Client: A helix at the site I care about carries the only tryptophan in my target, a DUF6306 domain-containing protein from a Desulfobacteraceae bacterium.

Target sequence: MSKIDTNTFLDFYNMLLEAERAGVTVLSEMNKQVGDQRLKPILEKFLRDEGVNCRILVSLIHDLNAEPSDKTGAFVDKIRALDNLDEKIQLLIRGQEWVARKIREFQSHLPAGSAFLFMDAIKVQHEENVDTLKKYFNR

Starting nanobody: QVQLQESGGGLVQPGGSLRLSCAASGSISSIYFMGWYRQPPGKQREWVATISRKSIGLYADSVKGRFAISRDNAKNTVYLQMNDLKPEDTAVYYCNANPFADDSWGQGTQVTVSS

Computed backbone of the complex, before any changes:
């Protein structure tokens, strides 16, 4: 098994950070547009959680004696290009699935400890978010 | 917008080898991770391997020791060397390089392992 170097961990954390920043931006903008009283608290929770996830990822990057990326992922542009709320939510579901999948693929290479636990928590959070959004459409 | 084209699939006998290529329409040097996935007949798409910008490969348990992922940034290409192929490796193989937190897939290349 190849040993993962620090730069690969940094790339992984920065990739997720840029995605979570995009999520914060997208959710903030969508919350201003949403009038549905059932959906609004769901998106507000996701917004708070993704904000916390950004701070977790910055902390992990600092633990590696590095500075975090200042970029925000291009997911914002993809969401902004869509015309209606249902399309935005479908793309949001795919974004949540993407984050969970990337963590699932990478986490077996993390040493046991806080980084593994934080990544597992973020993964589970995104898996639950997918379920929540899919149930919203089934109602 | 990065477009991907897979190639190198074919029919091979058990124990044989194939090398898959994934040519990207643009620079891959800034893409954090690129990967290979496969969809066996009648099954869901599954992860096979991922490569970092530093050419560190990550592998699914089912292919460890038999498959090797590599990248050539000058050619904007990712490779999957598949050795000791087995009938259960039969699938359409897909490359993935999505920097936008949303999946974008190539058209796939068929690998068939049969006597």
């Amino acid at each position: 098994m190849s040993k993962i170097d620090t730069n690969t961990f940094l790339d992984f954390y920065n990739m997720l950070l840029e995605a979570e920043r995009a999520g914060v931006t997208v959710l903030s903008e969508m919350n201003k547009q949403v009038g549905d009283q059932r959906l609004k608290p769901i998106l507000e929770k996701f917004l708070r959680d993704e904000g916390v996830n950004c701070r977790i990822l910055v902390s992990l990057i600092h633990d590696l004696n590095a500075e975090p990326s200042d970029k925000t992922g291009a997911f914002v542009d993809k969401i902004r290009a869509l015309d209606n709320l249902d399309e935005k939510i479908q793309l949001l579901i795919r974004g949540q699935e993407w984050v969970a999948r990337k963590i699932r693929e990478f986490q077996s290479h993390l040493p046991a400890g806080s980084a593994f636990l934080f990544m597992d928590a973020i993964k589970v959070q995104h898996e639950e978010n997918v379920d929540t959004l899919k149930k919203y459409f089934n109602r | 917008q990065v477009q991907l084209q897979e190639s190198g699939g074919g029919l091979v006998q058990p124990g044989g080898s194939l090398r898959l290529s994934c040519a990207a329409s643009g620079s891959i040097s800034s893409i954090y991770f690129m990967g290979w996935y496969r969809q066996p007949p009648g099954k869901q798409r599954e992860w096979v391997a991922t490569i970092s910008r530093k050419s560190i490969g990550l592998y699914a348990d089912s292919v460890k020791g038999r498959f090797a992922i590599s990248r050539d940034n000058a050619k904007n290409t990712v490779y999957l060397q598949m050795n000791d192929l087995k009938p259960e490796d039969t699938a359409v193989y897909y490359c993935n390089a999505n920097p936008f937190a949303d999946d974008s897939w190539g058209q796939g290349t068929q690998v068939t392992v049969s006597s």

Consultant: Every structure and binding effect here is a computational prediction, with no measurement behind it. Numbering is sequential along each chain, with no antibody scheme. That tryptophan, target Trp98, lies in a largely helical site. Each round is compared with the template, meaning the best design so far.

Client: If you tried Y32R+F100V in the binder, what would you anticipate?

Consultant: A large predicted improvement, making this the template. In CDR1, Tyr32 hydrogen-bonds to target Glu18, whereas Arg32 forms salt bridges with both Asp11 and Glu18. In CDR3, Phe100 only grazes the target, while Val100 packs against its Phe75 and Trp98 and makes a backbone hydrogen bond to Lys78. Charge pairing and a closer fit may both contribute.

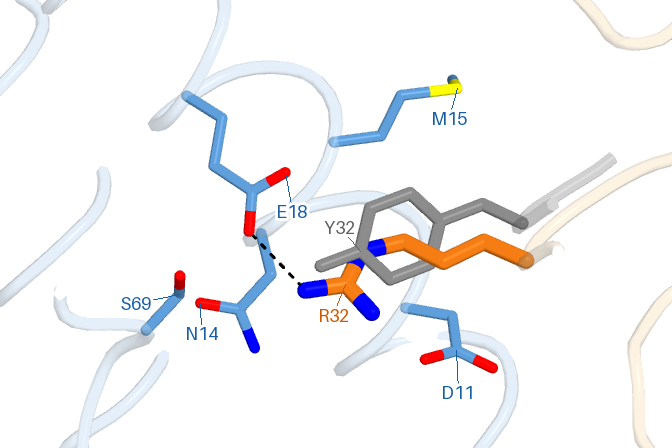
Y32R near target Asp11 and Glu18, with the old side chain gray, the new one orange and target residues blue. Dashes in these pictures mark polar contacts in a single prediction; the description keeps to bonds found in a majority of the models.

Client: My colleague thinks K54S+L58V+A101L binds more poorly than the template. Is that true?

Consultant: Yes, far more poorly in the prediction. In CDR2, Ser54 gains hydrogen bonds to target Asp5 and Thr8, but shortening Leu58 to valine gives up target Ile4 and Phe106. Leu101 reaches target Ala19, Gly95 and Trp98, while binder Pro99 and Val100 lose their backbone hydrogen bonds, suggesting that the bulk displaces CDR3.

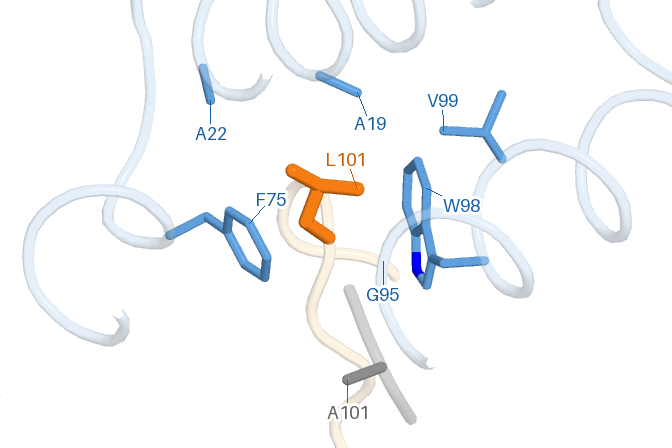
A101L near target Ala19, Phe75 and Trp98, with the old binder overlaid on the new pose.

Client: Tell me if F33S+Y59F+D102S compromises binding.

Consultant: Yes, predicted binding falls sharply. Phe33 in CDR1 rests against target Thr8, Asp11, Phe12, Met15 and Phe106; with serine there, the nanobody sits differently and that position meets target Phe118. The other replaced residues make little contact, so losing the aromatic anchor is the likeliest cause.

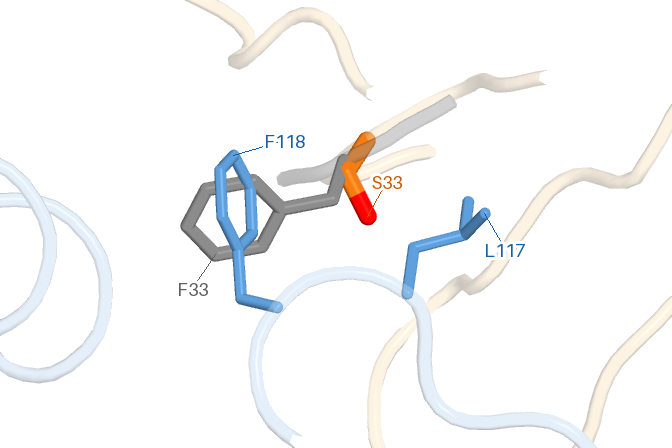
F33S near target Leu117 and Phe118, with the old binder overlaid on the new pose.

Client: Would the binder bind better or worse after L58S+D103R?

Consultant: Much worse, as modelled, with no reliable placement on the target. Serine cannot match leucine's hydrophobic cover of target Ile4, Phe106 and His109. Asp103 in CDR3 has no stable contact in this template, though reversing its charge could also matter.

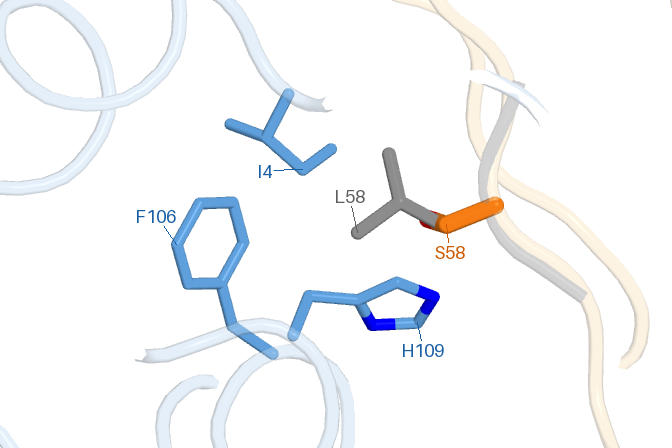
L58S near target Ile4, Phe106 and His109, with the variant overlaid on the earlier pose.

Client: Tag S52P+N98D+P99V as better, worse or tie.

Consultant: Worse, by a wide predicted margin. Proline lacks the hydroxyl with which Ser52, in CDR2, can hydrogen-bond to target Thr8. In CDR3, Asp98 loses asparagine's hydrogen bond to target Lys102, despite its complementary charge, and Val99 loses the backbone bond to target Trp98. Any of these losses could be responsible.

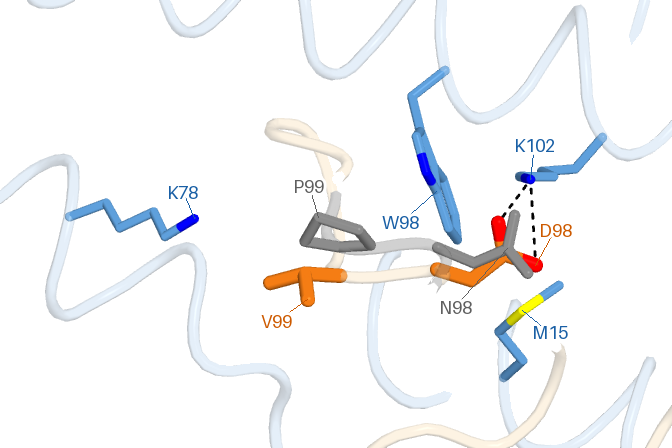
N98D+P99V near target Met15, Trp98 and Lys102.

Client: What do you expect from Y59Q+N98W+P99R?

Consultant: A steep predicted decline, without a trustworthy bound structure. Binder Tyr59 only brushes target His109, but Asn98 and Pro99 hydrogen-bond to target Lys102 and Trp98. A tryptophan may be too bulky beside that lysine, although the changes cannot be separated.

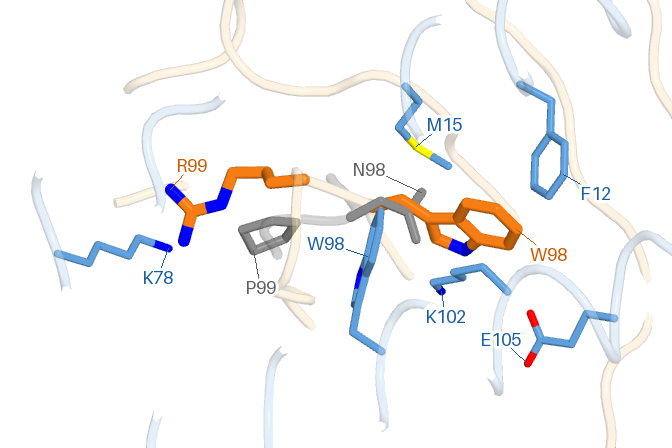
N98W+P99R near target Met15, Trp98 and Lys102.

Client: My colleague suspects R32K+P99L weakens binding. Do you agree?

Consultant: Yes, the predicted loss is large. Lys32 keeps the salt bridge to target Glu18 but drops the one to Asp11, perhaps because its single amino group spans less than arginine's broad tip. Leu99 also loses the backbone hydrogen bond to target Trp98.

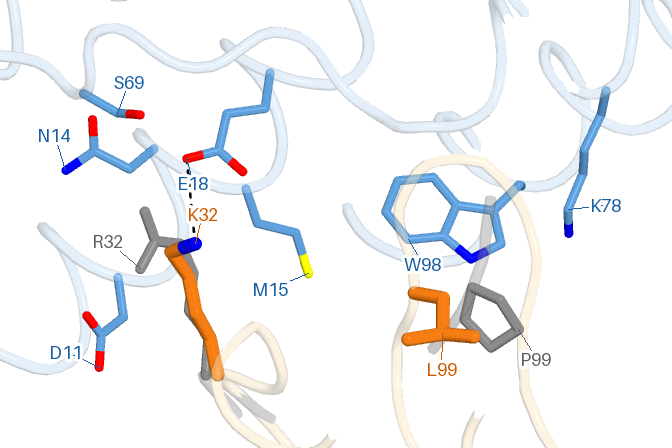
R32K+P99L near target Asp11, Glu18 and Trp98.

Client: Does F33Y+S52G+P99T compromise binding?

Consultant: Yes, severely in the prediction, and no dependable pose emerges. Tyr33 would bring a hydroxyl toward the hydrophobic target residues Phe12, Met15 and Phe106, while Gly52 has no side chain for target Thr8. Thr99 may also disturb CDR3, so the cause stays open.

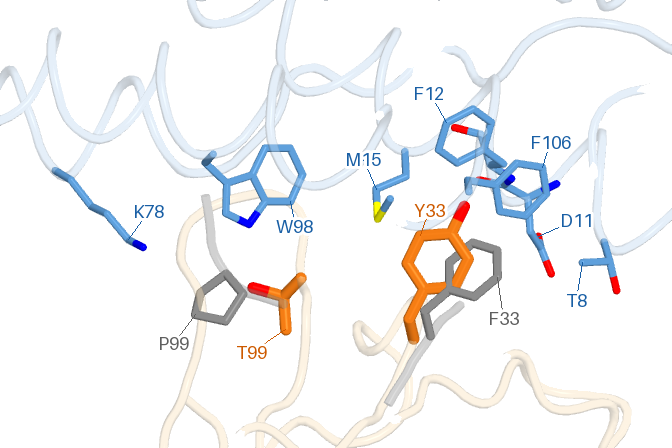
F33Y+P99T near target Phe12, Trp98 and Phe106, with the variant overlaid on the earlier pose.

Client: Better or worse after K54S+N98S+A101G?

Consultant: Better, by prediction, and it becomes the template. Ser54 trades lysine's packing against target Asn7 for hydrogen bonds to Asp5 and Thr8, and neighboring binder Ile56 meets target Ile4. Ser98 preserves the hydrogen bond to target Lys102, while Gly101 gives up packing and may let CDR3 settle differently. K54S also appears in the losing second round, so its companions evidently matter.

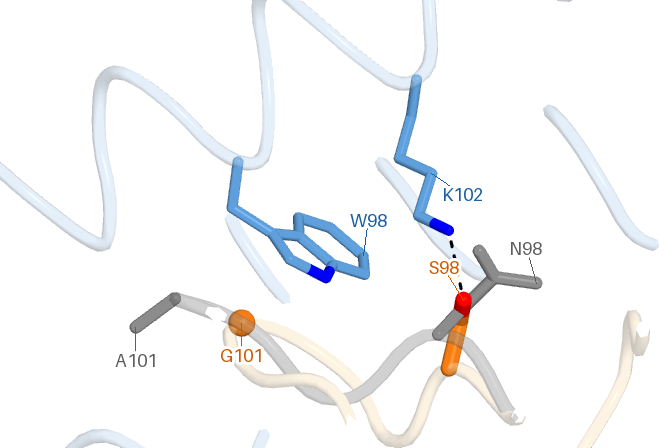
A101G+N98S near target Trp98 and Lys102, with the old binder overlaid on the new pose.

Client: How would you tag R32H+L58F: better, worse or tie?

Consultant: Worse, as computed. His32, shorter and mostly neutral, replaces the salt bridges to target Asp11 and Glu18 with a hydrogen bond to Glu18. Phe58 keeps leucine's partners, but binder Phe33 loses target Phe106. The missing charge is a plausible cause, though the new ring may contribute.

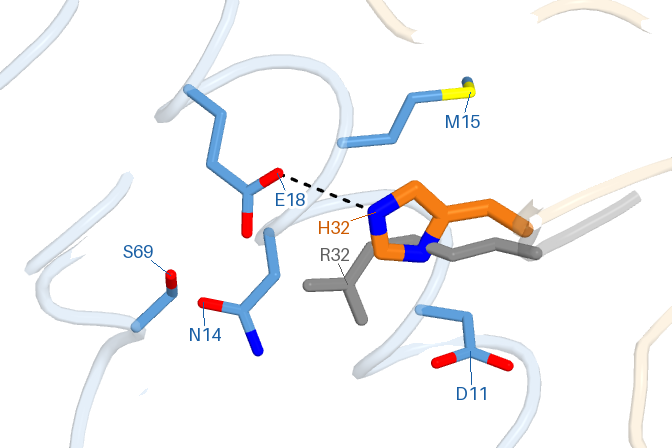
R32H near target Asp11, Met15 and Glu18.

Client: What would you anticipate for I31Y+P99R?

Consultant: A predicted improvement, which is carried forward as the template. Position 31 in CDR1 has no lasting contact before or after. Arg99 makes a backbone hydrogen bond to target Trp98, which Pro99 only skims in the preceding template, yet it also brings positive charge near target Lys78. The contacts explain this gain only partly.

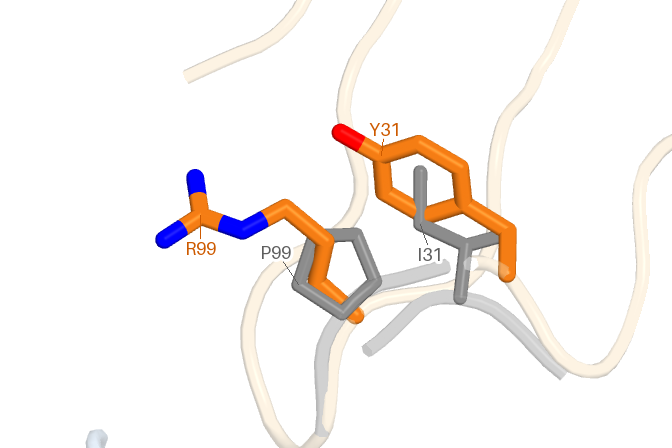
P99R+I31Y, with no target residue close enough to be drawn.

Client: My colleague expects R32F+L58N+G101Y to bind more poorly. Your opinion?

Consultant: The prediction agrees, by a large margin. Phe32 packs against the same target residues as arginine but cannot form salt bridges. Asn58 keeps target Ile4 and loses Phe106 and His109. Tyr101 adds extensive packing around target Ala19, Phe75 and Trp98, which apparently fails to compensate.

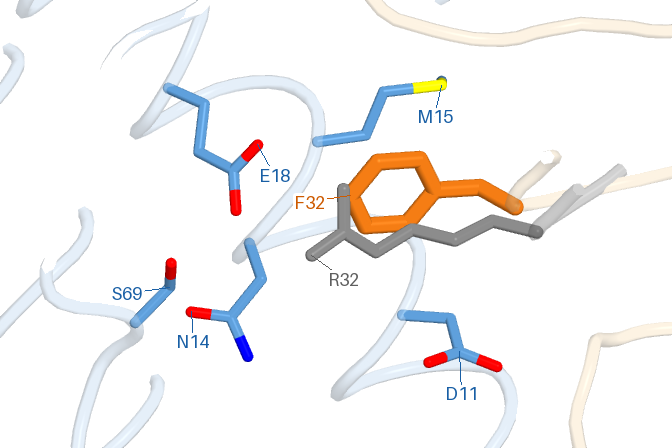
R32F near target Asp11, Met15 and Glu18.

Client: Tell me whether L58I+S98R+D103S compromises binding.

Consultant: Yes, predicted binding drops heavily and the placement becomes uncertain. In this template, Asp103 forms salt bridges with target Arg101 and Lys102 and hydrogen-bonds to Trp98. Ser103 removes that negative charge while Arg98 adds a positive one near target Lys102, probably a poor combination. Isoleucine's different branching at binder position 58 may matter too.

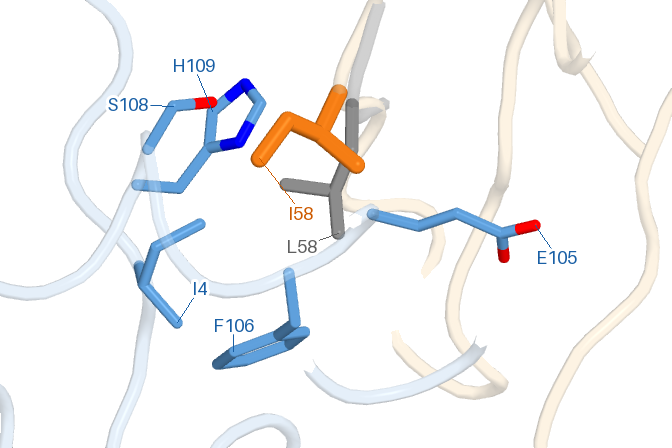
L58I near target Ile4, Phe106 and His109, with the variant overlaid on the earlier pose.

Client: Would V100L+D102Y bind better or worse?

Consultant: Worse, the prediction says. Val100 now nestles against target Met15, Glu18, Ala19 and Gly73; the longer leucine keeps only Gly73 and shifts toward Lys71 and Ala74. Tyr102 still touches target Lys78 but forfeits aspartate's salt bridge. Binder Arg99 also loses its bond to target Trp98, suggesting that CDR3 moves.

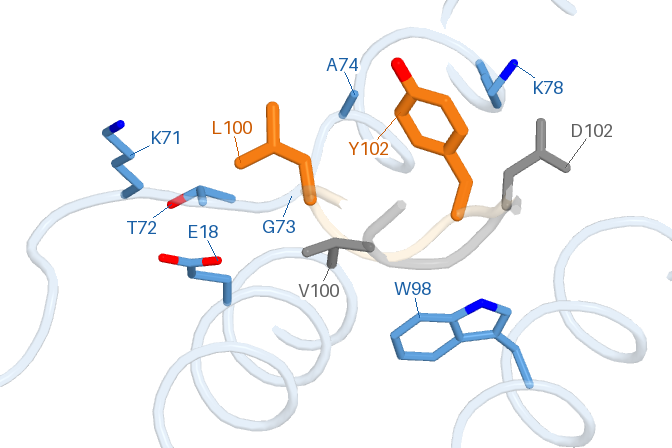
V100L+D102Y near target Gly73, Ala74 and Lys78.

Client: Give R32L+I56K+V100Y a tag: better, worse or tie.

Consultant: Worse, and greatly so in the prediction. Leu32 cannot pair with the charges of target Asp11 and Glu18, and Lys56 loses isoleucine's hydrophobic packing against target Ile4. Tyr100 leaves target Met15 and Ala19 and reaches Lys71, as though too large for valine's niche.

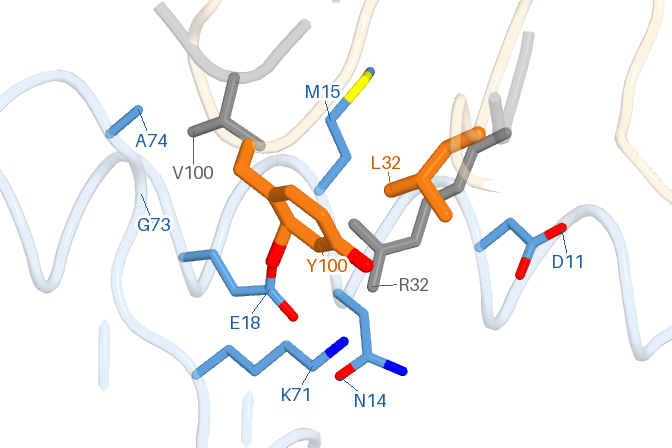
V100Y+R32L near target Asp11, Glu18 and Lys71.

Client: If you tried S52H+R53A+V100R, what outcome would you expect?

Consultant: A large predicted decline. His52 hydrogen-bonds to target Thr8 and Asp11, but Ala53 removes CDR2's salt bridge to Asp11. Arg100 exchanges valine's close packing for glancing contact with target Ala19, Phe75 and Trp98. Those losses seem to outweigh the added hydrogen bond.

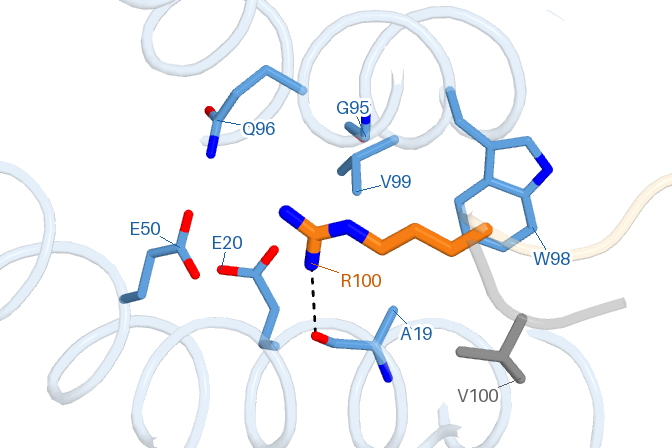
V100R near target Ala19, Gly95 and Trp98.

Client: Is my colleague right that S52G+Y59M binds more poorly?

Consultant: Yes, it is predicted to be far weaker. Gly52 loses both the hydrogen bond and the packing with target Thr8, and binder Ile56 comes away from target Ile4. Position 59 only brushes target His109 either way, so I suspect the glycine, which may loosen CDR2.

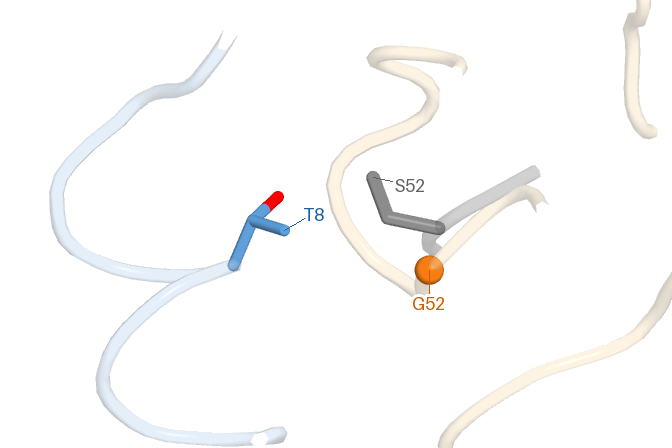
S52G near target Thr8.

Client: Which design comes out best overall?

Consultant: The one carrying I31Y+Y32R+K54S+N98S+P99R+F100V+A101G. It is predicted to bind far better than the start, with a confidently modelled interface.

Final nanobody: QVQLQESGGGLVQPGGSLRLSCAASGSISSYRFMGWYRQPPGKQREWVATISRSSIGLYADSVKGRFAISRDNAKNTVYLQMNDLKPEDTAVYYCNASRVGDDSWGQGTQVTVSS

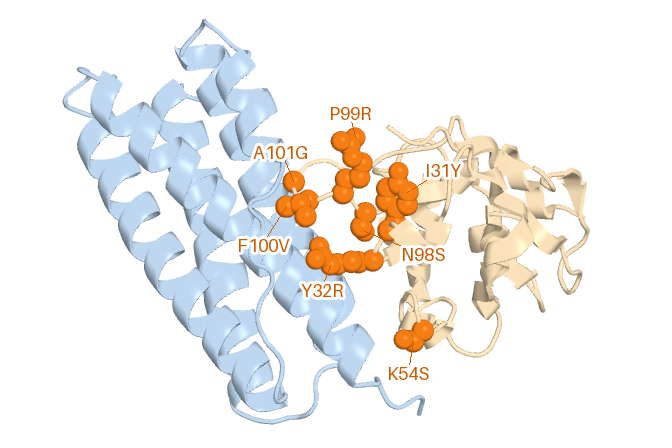
The final complex, with the target pale blue, the binder pale orange and side chains that differ from the start as orange spheres.

Client: What does this target want from a binder?

Consultant: The predictions favor matched charges around a hydrophobic center, though changes come in groups and individual roles are inferred. Binder Arg32 pairs with target Asp11 and Glu18, and Arg53 also meets Asp11. Binder Asp102 pairs with target Lys78, and Asp103 with target Arg101 and Lys102. Framework Tyr37 hydrogen-bonds to target Arg101 and Glu105, with framework Trp47 packing against that glutamate.

For hydrophobic contact, they favor Phe33 against target Phe12, Met15 and Phe106, Leu58 and Ile56 around target Ile4, and a compact Val100 by target Met15 and Ala19. Small serines at binder positions 52, 54 and 98 supply hydrogen bonds to target Thr8, Asp5 and Lys102, respectively, while the backbone of binder Arg99 engages target Trp98.

They argue against removing those charges, even swapping Arg32 for lysine, and against replacing Phe33, Ser52 or Leu58. Also avoid bulk at binder positions 98, 100 and 101, where the favored designs keep side chains small.